Researcher: Which surface of the target, a bacterial isochorismatase-like domain-containing protein, does this nanobody cover?

Target sequence: MNTPDYIYKILISPEETTLVIVDHQLAFTSCFERKDIERAQDAVVSLAKAAKSLNIPTIISMVETNVIKGDISLKLQKANGACRMLPRSGFNPWDDRAFVEAVQQANRPRLLIAGLSAETSVSLTALCALEEGLDTYVVKDVSLGQSPESYDMTFDRLTQAGAVPVSWRQILIEWRQGPVEGSLLRRFSRSRKAGNKTLARG

Starting nanobody: QVQLQESGGGLVQAGGSLRLSCAASGNIDSNYVAGWYRQAPGKEREFVAGIGRNWEIYADSVKGRFTISRDNAKNTVYLQMNSLKPEDTAVYYCAAVDVMTLQDYWGQGTQVTVSS

The predicted pose of the binder on its target:
């Protein structure tokens, strides 16, 4: 019997993932320094480009009020023209029918969230995704926060709830990982094939 | 609660200038995005200019002629309107949004009339 190729389940694969970008809008950049906004925008654009090339369903959720019109940067729109762009009226995308339907249509077990701000739309998207039963990841280094204290408390709460903070470069590296030949892998918590009896541990 | 009050509107000849002021009751700090909208008779309200902590943005129709600014110590947002044209005639509204609550605030509007 052939040993099939192996994919480490701990790594975040493109095939299991939906990318959600929240509130990457000029209105929500007021509290941040220009260099931080530019860095976060470049990173989010890089994620969106990679998601397009890897056929990762991408949802761009944005706020619209009577003052804020649901605009996004042209760079982001050009980076992934196949994305779903979904305006909403409050901070929690899960209160928006179109958002819920888009996540259901993507039908992926993992949700990767990036956006603005950590304490508001990012946190609500992530916490409610966990309650909806999704494996939830937050791209911490592009999800800007209002203050160091509230940012740290936000990510402490997200982590305690079961969301996994990740970096955008870490995600791009993991997305490029392919399967490994099964016969090359040995699990250190098991007997080697030539040694001890097989243990039933993953 | 934030309340917004515009002032500085009036009648002006084409090519002239006006400065609109928007005084806020309450603190408008870096958590607020502020701006100006205008509504001509029979038209929808349209964006004119917006200001955040480290950015200003303008509608294409007013770029180079209008300047938005803010004075946080006076809790006031300004719109300097130069080289005014008859098509700038409208009611100008000050608006703000608290980006932490998504609460919109609107002023009552001030009339600007540009005669030819």
């Amino acid at each position: 019997m052939n040993t099939p190729d192996y994919i480490y389940k701990i790594l975040i694969s493109p095939e299991e993932t939906t990318l959600v970008i929240v509130d990457h809008q000029l209105a929500f950049t007021s509290c941040f320094e220009r260099k931080d906004i530019e860095r976060a925008q470049d990173a989010v654009v890089s994620l969106a480009k990679a998601a397009k090339s890897l056929n990762i369903p991408t949802i761009i959720s944005m706020v619209e009020t009577n003052v804020i019109k649901g605009d996004i940067s042209l760079k982001l729109q050009k980076a992934n023209g196949a994305c779903r762009m979904l305006p909403r009226s409050g901070f929690n995308p899960w209160d928006d029918r179109a958002f819920v339907e888009a996540v259901q249509q993507a039908n992926r077990p993992r949700l990767l969230i990036a956006g603005l701000s950590a304490e508001t739309s990012v946190s609500l998207t992530a916490l409610c995704a966990l309650e909806e039963g999704l494996d939830t990841y937050v791209v911490k280094d592009v999800s800007l926060g209002q203050s160091p204290e509230s940012y740290d408390m936000t990510f402490d709460r997200l982590t305690q709830a079961g969301a996994v903070p990740v970096s955008w470069r870490q995600i791009l590296i993991e997305w490029r990982q392919g399967p490994v030949e099964g016969s090359l892998l040995r699990r250190f918590s098991r007997s080697r094939k030539a040694g001890n009896k097989t243990l039933a541990r993953g | 609660q934030v309340q917004l009050q515009e002032s500085g509107g009036g009648l002006v000849q084409a090519g002239g200038s006006l400065r609109l002021s928007c005084a806020a009751s309450g603190n408008i700090d870096s958590n607020y995005v502020a701006g100006w909208y205008r509504q001509a008779p029979g038209k929808e309200r349209e964006f004119v200019a917006g200001i955040g902590r480290n950015w200003e943005i303008y509608a294409d129709s007013v770029k180079g002629r209008f300047t938005i600014s803010r004075d946080n110590a006076k809790n006031t947002v300004y719109l300097q309107m130069n080289s005014l044209k008859p098509e700038d005639t409208a009611v100008y509204y000050c608006a703000a949004v608290d980006v932490m609550t998504l609460q919109d605030y609107w002023g009552q509007g001030t009339q600007v009339t540009v005669s030819s």

Modeller: It covers a partly helical stretch from target L26 to R34, the segment from V63 to I68, and nearby G90, F91 and Q146. Numbering is sequential along each chain, rather than by an antibody scheme. All structures and outcomes here are computed predictions, untested by experiment.

Researcher: What does the binder mutation L102I, in CDR3, do?

Modeller: It is predicted to weaken binding sharply. Leucine rests against target F28, V63, G90 and F91, whereas the isoleucine candidate has no reliable placement. Branching closer to the backbone may fit this hydrophobic patch poorly. The starting design remains the current lead.

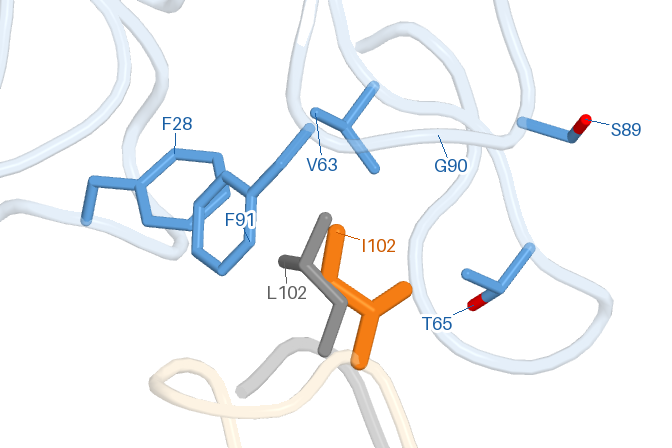
L102I beside target F28, V63, G90 and F91, with the old side chain gray, the new one orange and target residues blue. Dashes in these pictures mark polar contacts in a single prediction; the discussion ignores those that don't recur across predictions.

Researcher: And N54Y, in CDR2?

Modeller: This is predicted to strengthen binding. Asparagine hydrogen-bonds with target F32 and R34. Tyrosine bonds to the backbone of both and also lies against T29, E33 and R34, so its broad ring probably adds useful packing. This becomes the current lead.

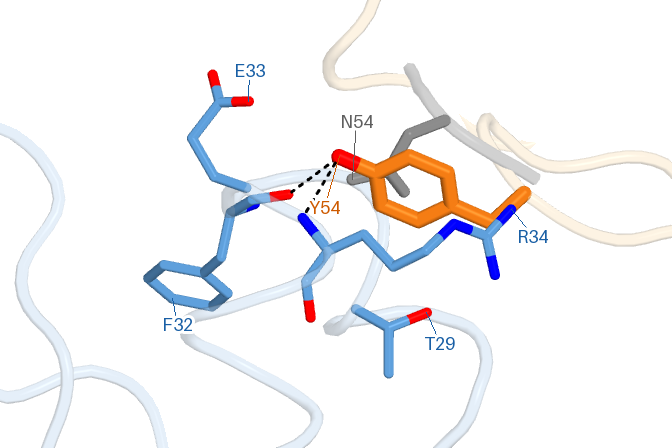
N54Y with target T29, F32, E33 and R34.

Researcher: What about V97A, in CDR3?

Modeller: Predicted binding strengthens, and the mutation is kept. Alanine touches target V67 and I68, just as valine does. In the framework, binder Y37 gains a hydrogen bond to the target's N66 backbone, and binder F47 meets target K69. A smaller side chain may let this loop settle closer.

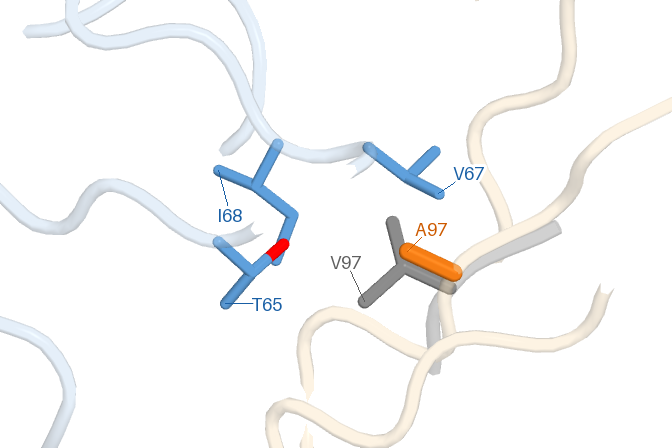
V97A with target T65, V67 and I68.

Researcher: How does D104H, also in CDR3, compare with the current lead?

Modeller: It is expected to weaken binding greatly and is dropped. Aspartate hydrogen-bonds to target T65 and the backbone of N66 and V67; histidine retains only the packing against V67. A compact carboxylate can accept several hydrogen bonds at once, which the ring apparently cannot match here.

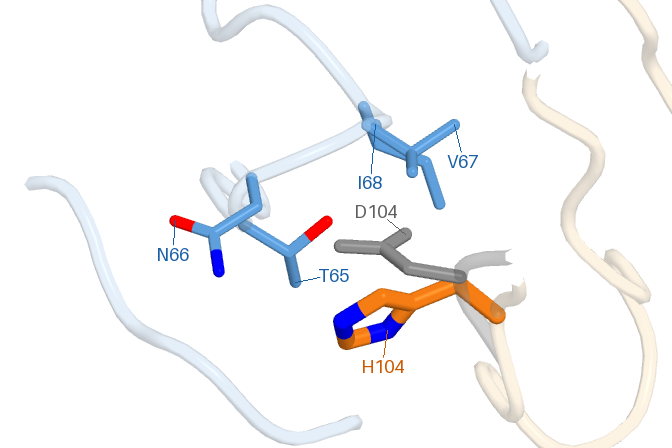
D104H with target T65, N66, V67 and I68.

Researcher: Suppose the binder takes Y54T?

Modeller: That is predicted to weaken binding, so tyrosine stays. Threonine only grazes target T29, S30 and R34, giving up tyrosine's packing and backbone hydrogen bonds. Binder R53 also loses its salt bridge with target E33. Threonine seems too short to span this surface.

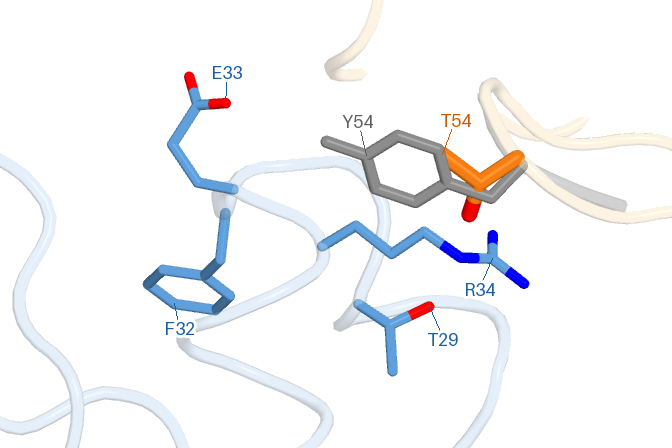
Y54T with target T29, F32, E33 and R34.

Researcher: And A97G?

Modeller: Modelled binding weakens, so alanine stays. Glycine scarcely reaches target V67 and I68, and binder Y37 loses its bond to target N66. Since alanine also beats valine, a methyl group looks about the right size, although glycine's flexibility could matter too.

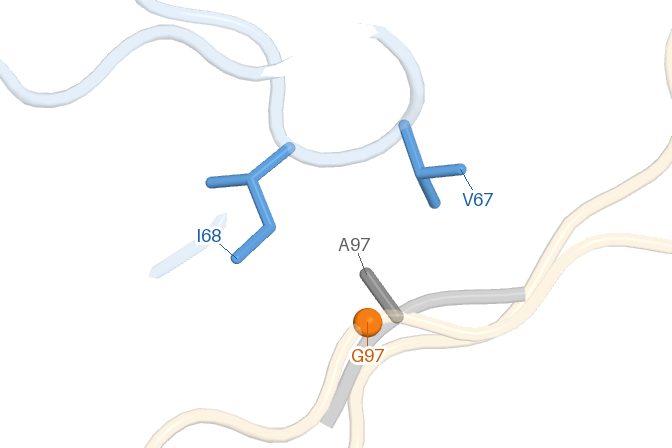
A97G with target V67 and I68.

Researcher: What happens with S30N in CDR1, together with W55Y and I57K in CDR2?

Modeller: Together they are predicted to strengthen binding, and all three enter the current lead. Binder residue 30 stays at the fringe, near target S30. Tryptophan at 55 hydrogen-bonds to target L26 and T29; tyrosine gives up those bonds but lies against L26 and A27. Lysine at 57 trades isoleucine's contacts with target L26 and K69 for a salt bridge to D71. That charge pairing is plausibly helpful, but no single mutation can be credited.

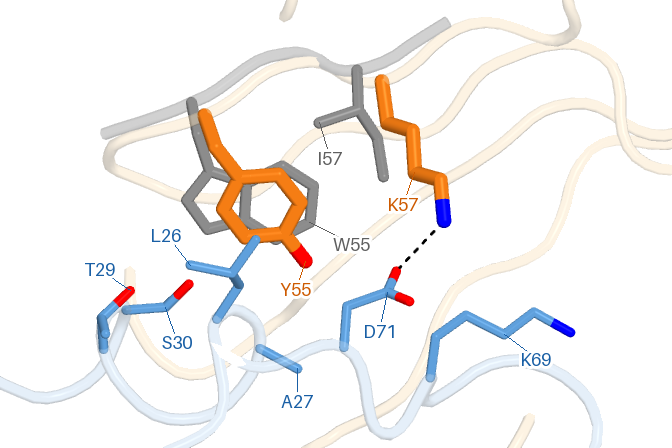
W55Y and I57K with target L26, A27, T29, K69 and D71.

Researcher: How does L102F fare?

Modeller: The prediction is weaker binding, and leucine stays. Phenylalanine keeps leucine's partners, target F28, V63, G90 and F91, and adds I68, while binder V99 loses its contact with I68. The ring may displace its neighbour, so touching more residues need not mean fitting better.

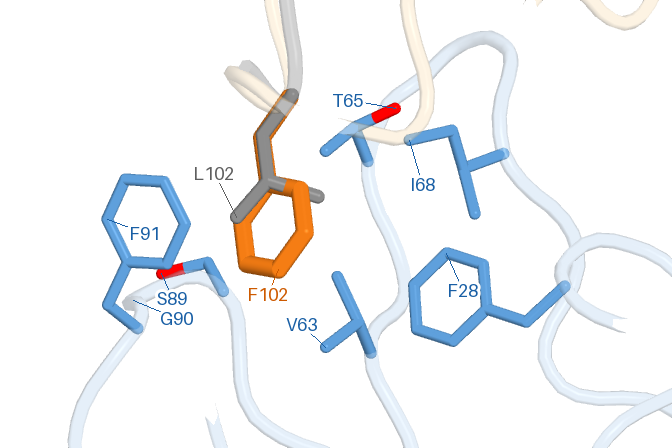
L102F with target F28, V63, I68, G90 and F91.

Researcher: And Y55I?

Modeller: It is predicted to weaken binding substantially and is set aside. Isoleucine keeps tyrosine's contact with target L26 but loses A27. Nearby, binder R53 loses hydrogen bonds to target S30 and F32, and binder Y54 leaves target T29. The flat ring may help position the whole of CDR2.

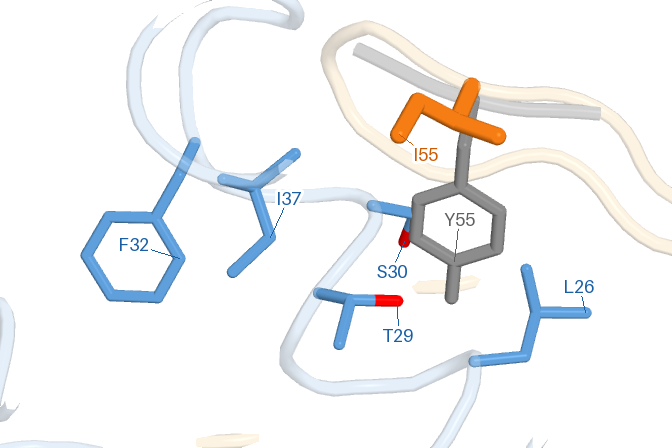
Y55I with target L26, T29, S30 and F32, the old binder laid onto the new pose.

Researcher: What does A95K do, at the base of CDR3?

Modeller: Predicted binding weakens severely, so the current lead stands. Alanine sits against target V67, but with lysine the complex has no dependable arrangement. A long, charged side chain probably finds neither room nor a partner beside that valine.

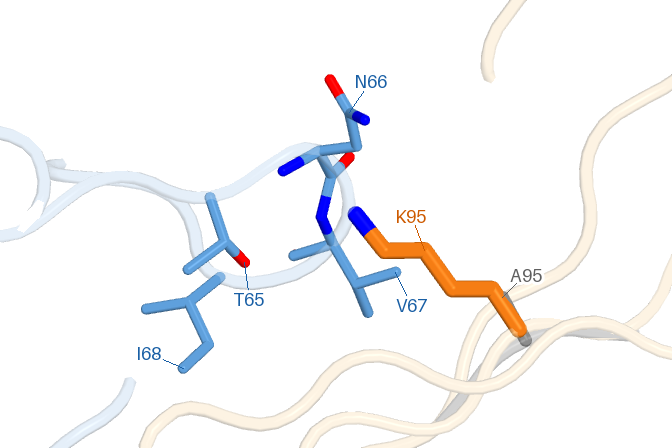
A95K laid onto the earlier design's pose, with target T65, N66, V67 and I68.

Researcher: What about N30G, G52P and L102I in one candidate?

Modeller: The combination is expected to weaken binding greatly, and none is kept. Binder residue 30 loses its faint contact, and proline at 52, like glycine, only brushes the target. Isoleucine at 102 touches target V63, I68 and F91 but gives up F28 and G90. The salt bridge from binder R53 to target E33 also disappears. L102I is suspect given its earlier result, though the others may contribute.

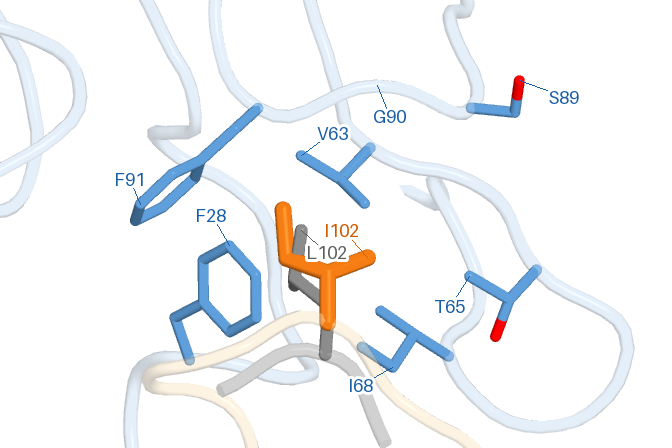
L102I with target F28, V63, I68, G90 and F91.

Researcher: And Y54H with A96F and A97L?

Modeller: Much weaker binding is predicted, so the current lead is unchanged. Histidine at 54 reaches target I37 but loses tyrosine's bond to the R34 backbone. Residue 96 still hardly meets target V67, and leucine at 97 keeps alanine's partners, V67 and I68. However, binder A95 loses target V67 and binder V99 loses I68. Added bulk may push CDR3 out of place, but the mutations' effects cannot be separated.

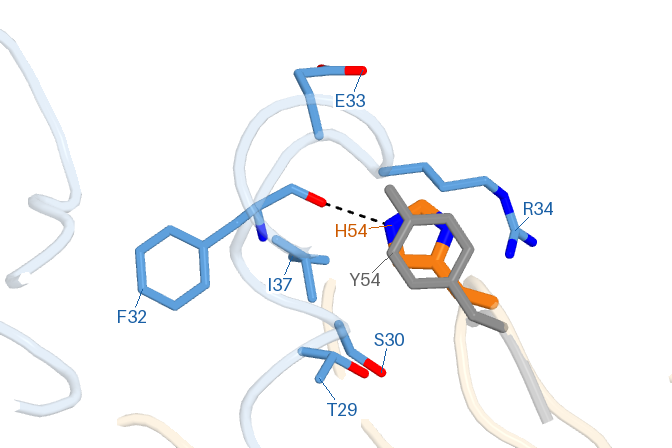
Y54H with target T29, F32, R34 and I37.

Researcher: Where does L102Y come out?

Modeller: It is predicted to weaken binding and is not adopted. Tyrosine holds target F28, V63 and F91 but loses G90. As with phenylalanine, a rigid ring seems to match this patch less well than leucine.

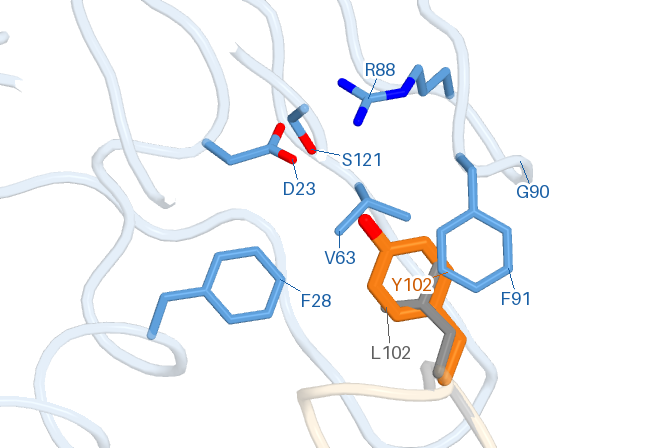
L102Y with target F28, V63, G90 and F91.

Researcher: What follows from Y54I, Y55H and A96I together?

Modeller: In the prediction they weaken binding considerably, and all are discarded. Isoleucine at 54 loses tyrosine's bonds to target F32 and R34, lying instead along C31 to E33. Histidine at 55 leaves target L26 and A27 for T29, S30, F32 and R34, while residue 96 loses its slight contact. CDR2 appears to shift, and its new hydrogen bonds do not seem to compensate. No one mutation can be blamed.

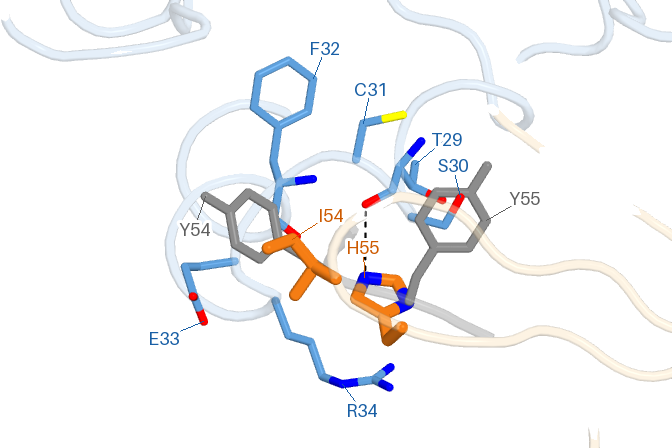
Y54I and Y55H with target T29 through R34, the old binder laid onto the new pose.

Researcher: And A95W?

Modeller: This is predicted to weaken binding drastically, so alanine stays. Where alanine nestles against target V67, tryptophan leaves the binder's position uncertain. Lysine and tryptophan differ chemically but are both large, suggesting that space is the limit.

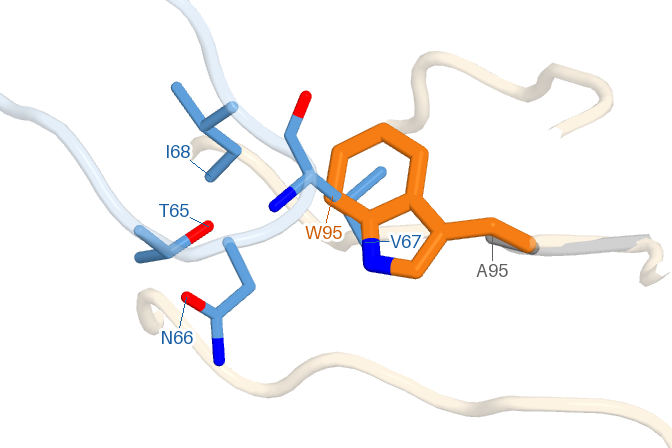
A95W laid onto the earlier design's pose, with target T65, N66, V67 and I68.

Researcher: Which design is best overall?

Modeller: The one carrying S30N, N54Y, W55Y, I57K and V97A. It is predicted to bind far more strongly than the start, and its interface is modelled with confidence.

Final nanobody: QVQLQESGGGLVQAGGSLRLSCAASGNIDNNYVAGWYRQAPGKEREFVAGIGRYYEKYADSVKGRFTISRDNAKNTVYLQMNSLKPEDTAVYYCAAADVMTLQDYWGQGTQVTVSS

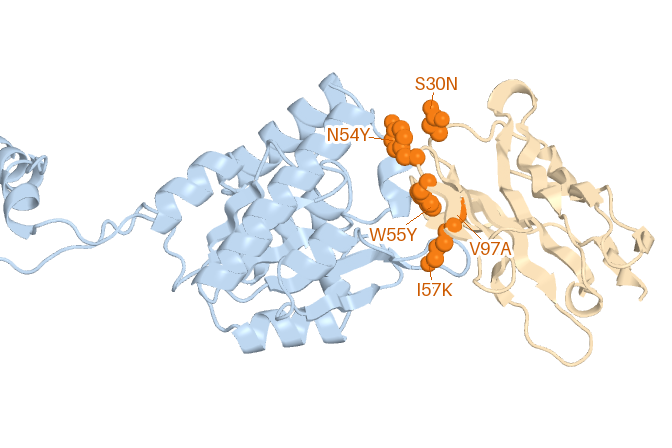
The final complex, with the target pale blue, the binder pale orange and side chains that differ from the start as orange spheres.

Researcher: So what does this target want from a binder?

Modeller: Around the target's T65 to I68 loop, the predictions favor alanine at binder positions 95 and 97, with aspartate at 104 to hydrogen-bond to T65 and the backbone. For the patch formed by target F28, V63, G90 and F91, they favor leucine at 102.

Along target L26 to R34, they favor tyrosines at binder 54 and 55. Binder R53 pairs with target E33 and binder K57 with target D71, although neither charge's contribution is isolated.

The predictions argue against bulk at binder 95, glycine or valine at 97, histidine at 104, isoleucine or aromatic rings at 102, and replacing the tyrosines at 54 and 55 with smaller, branched side chains.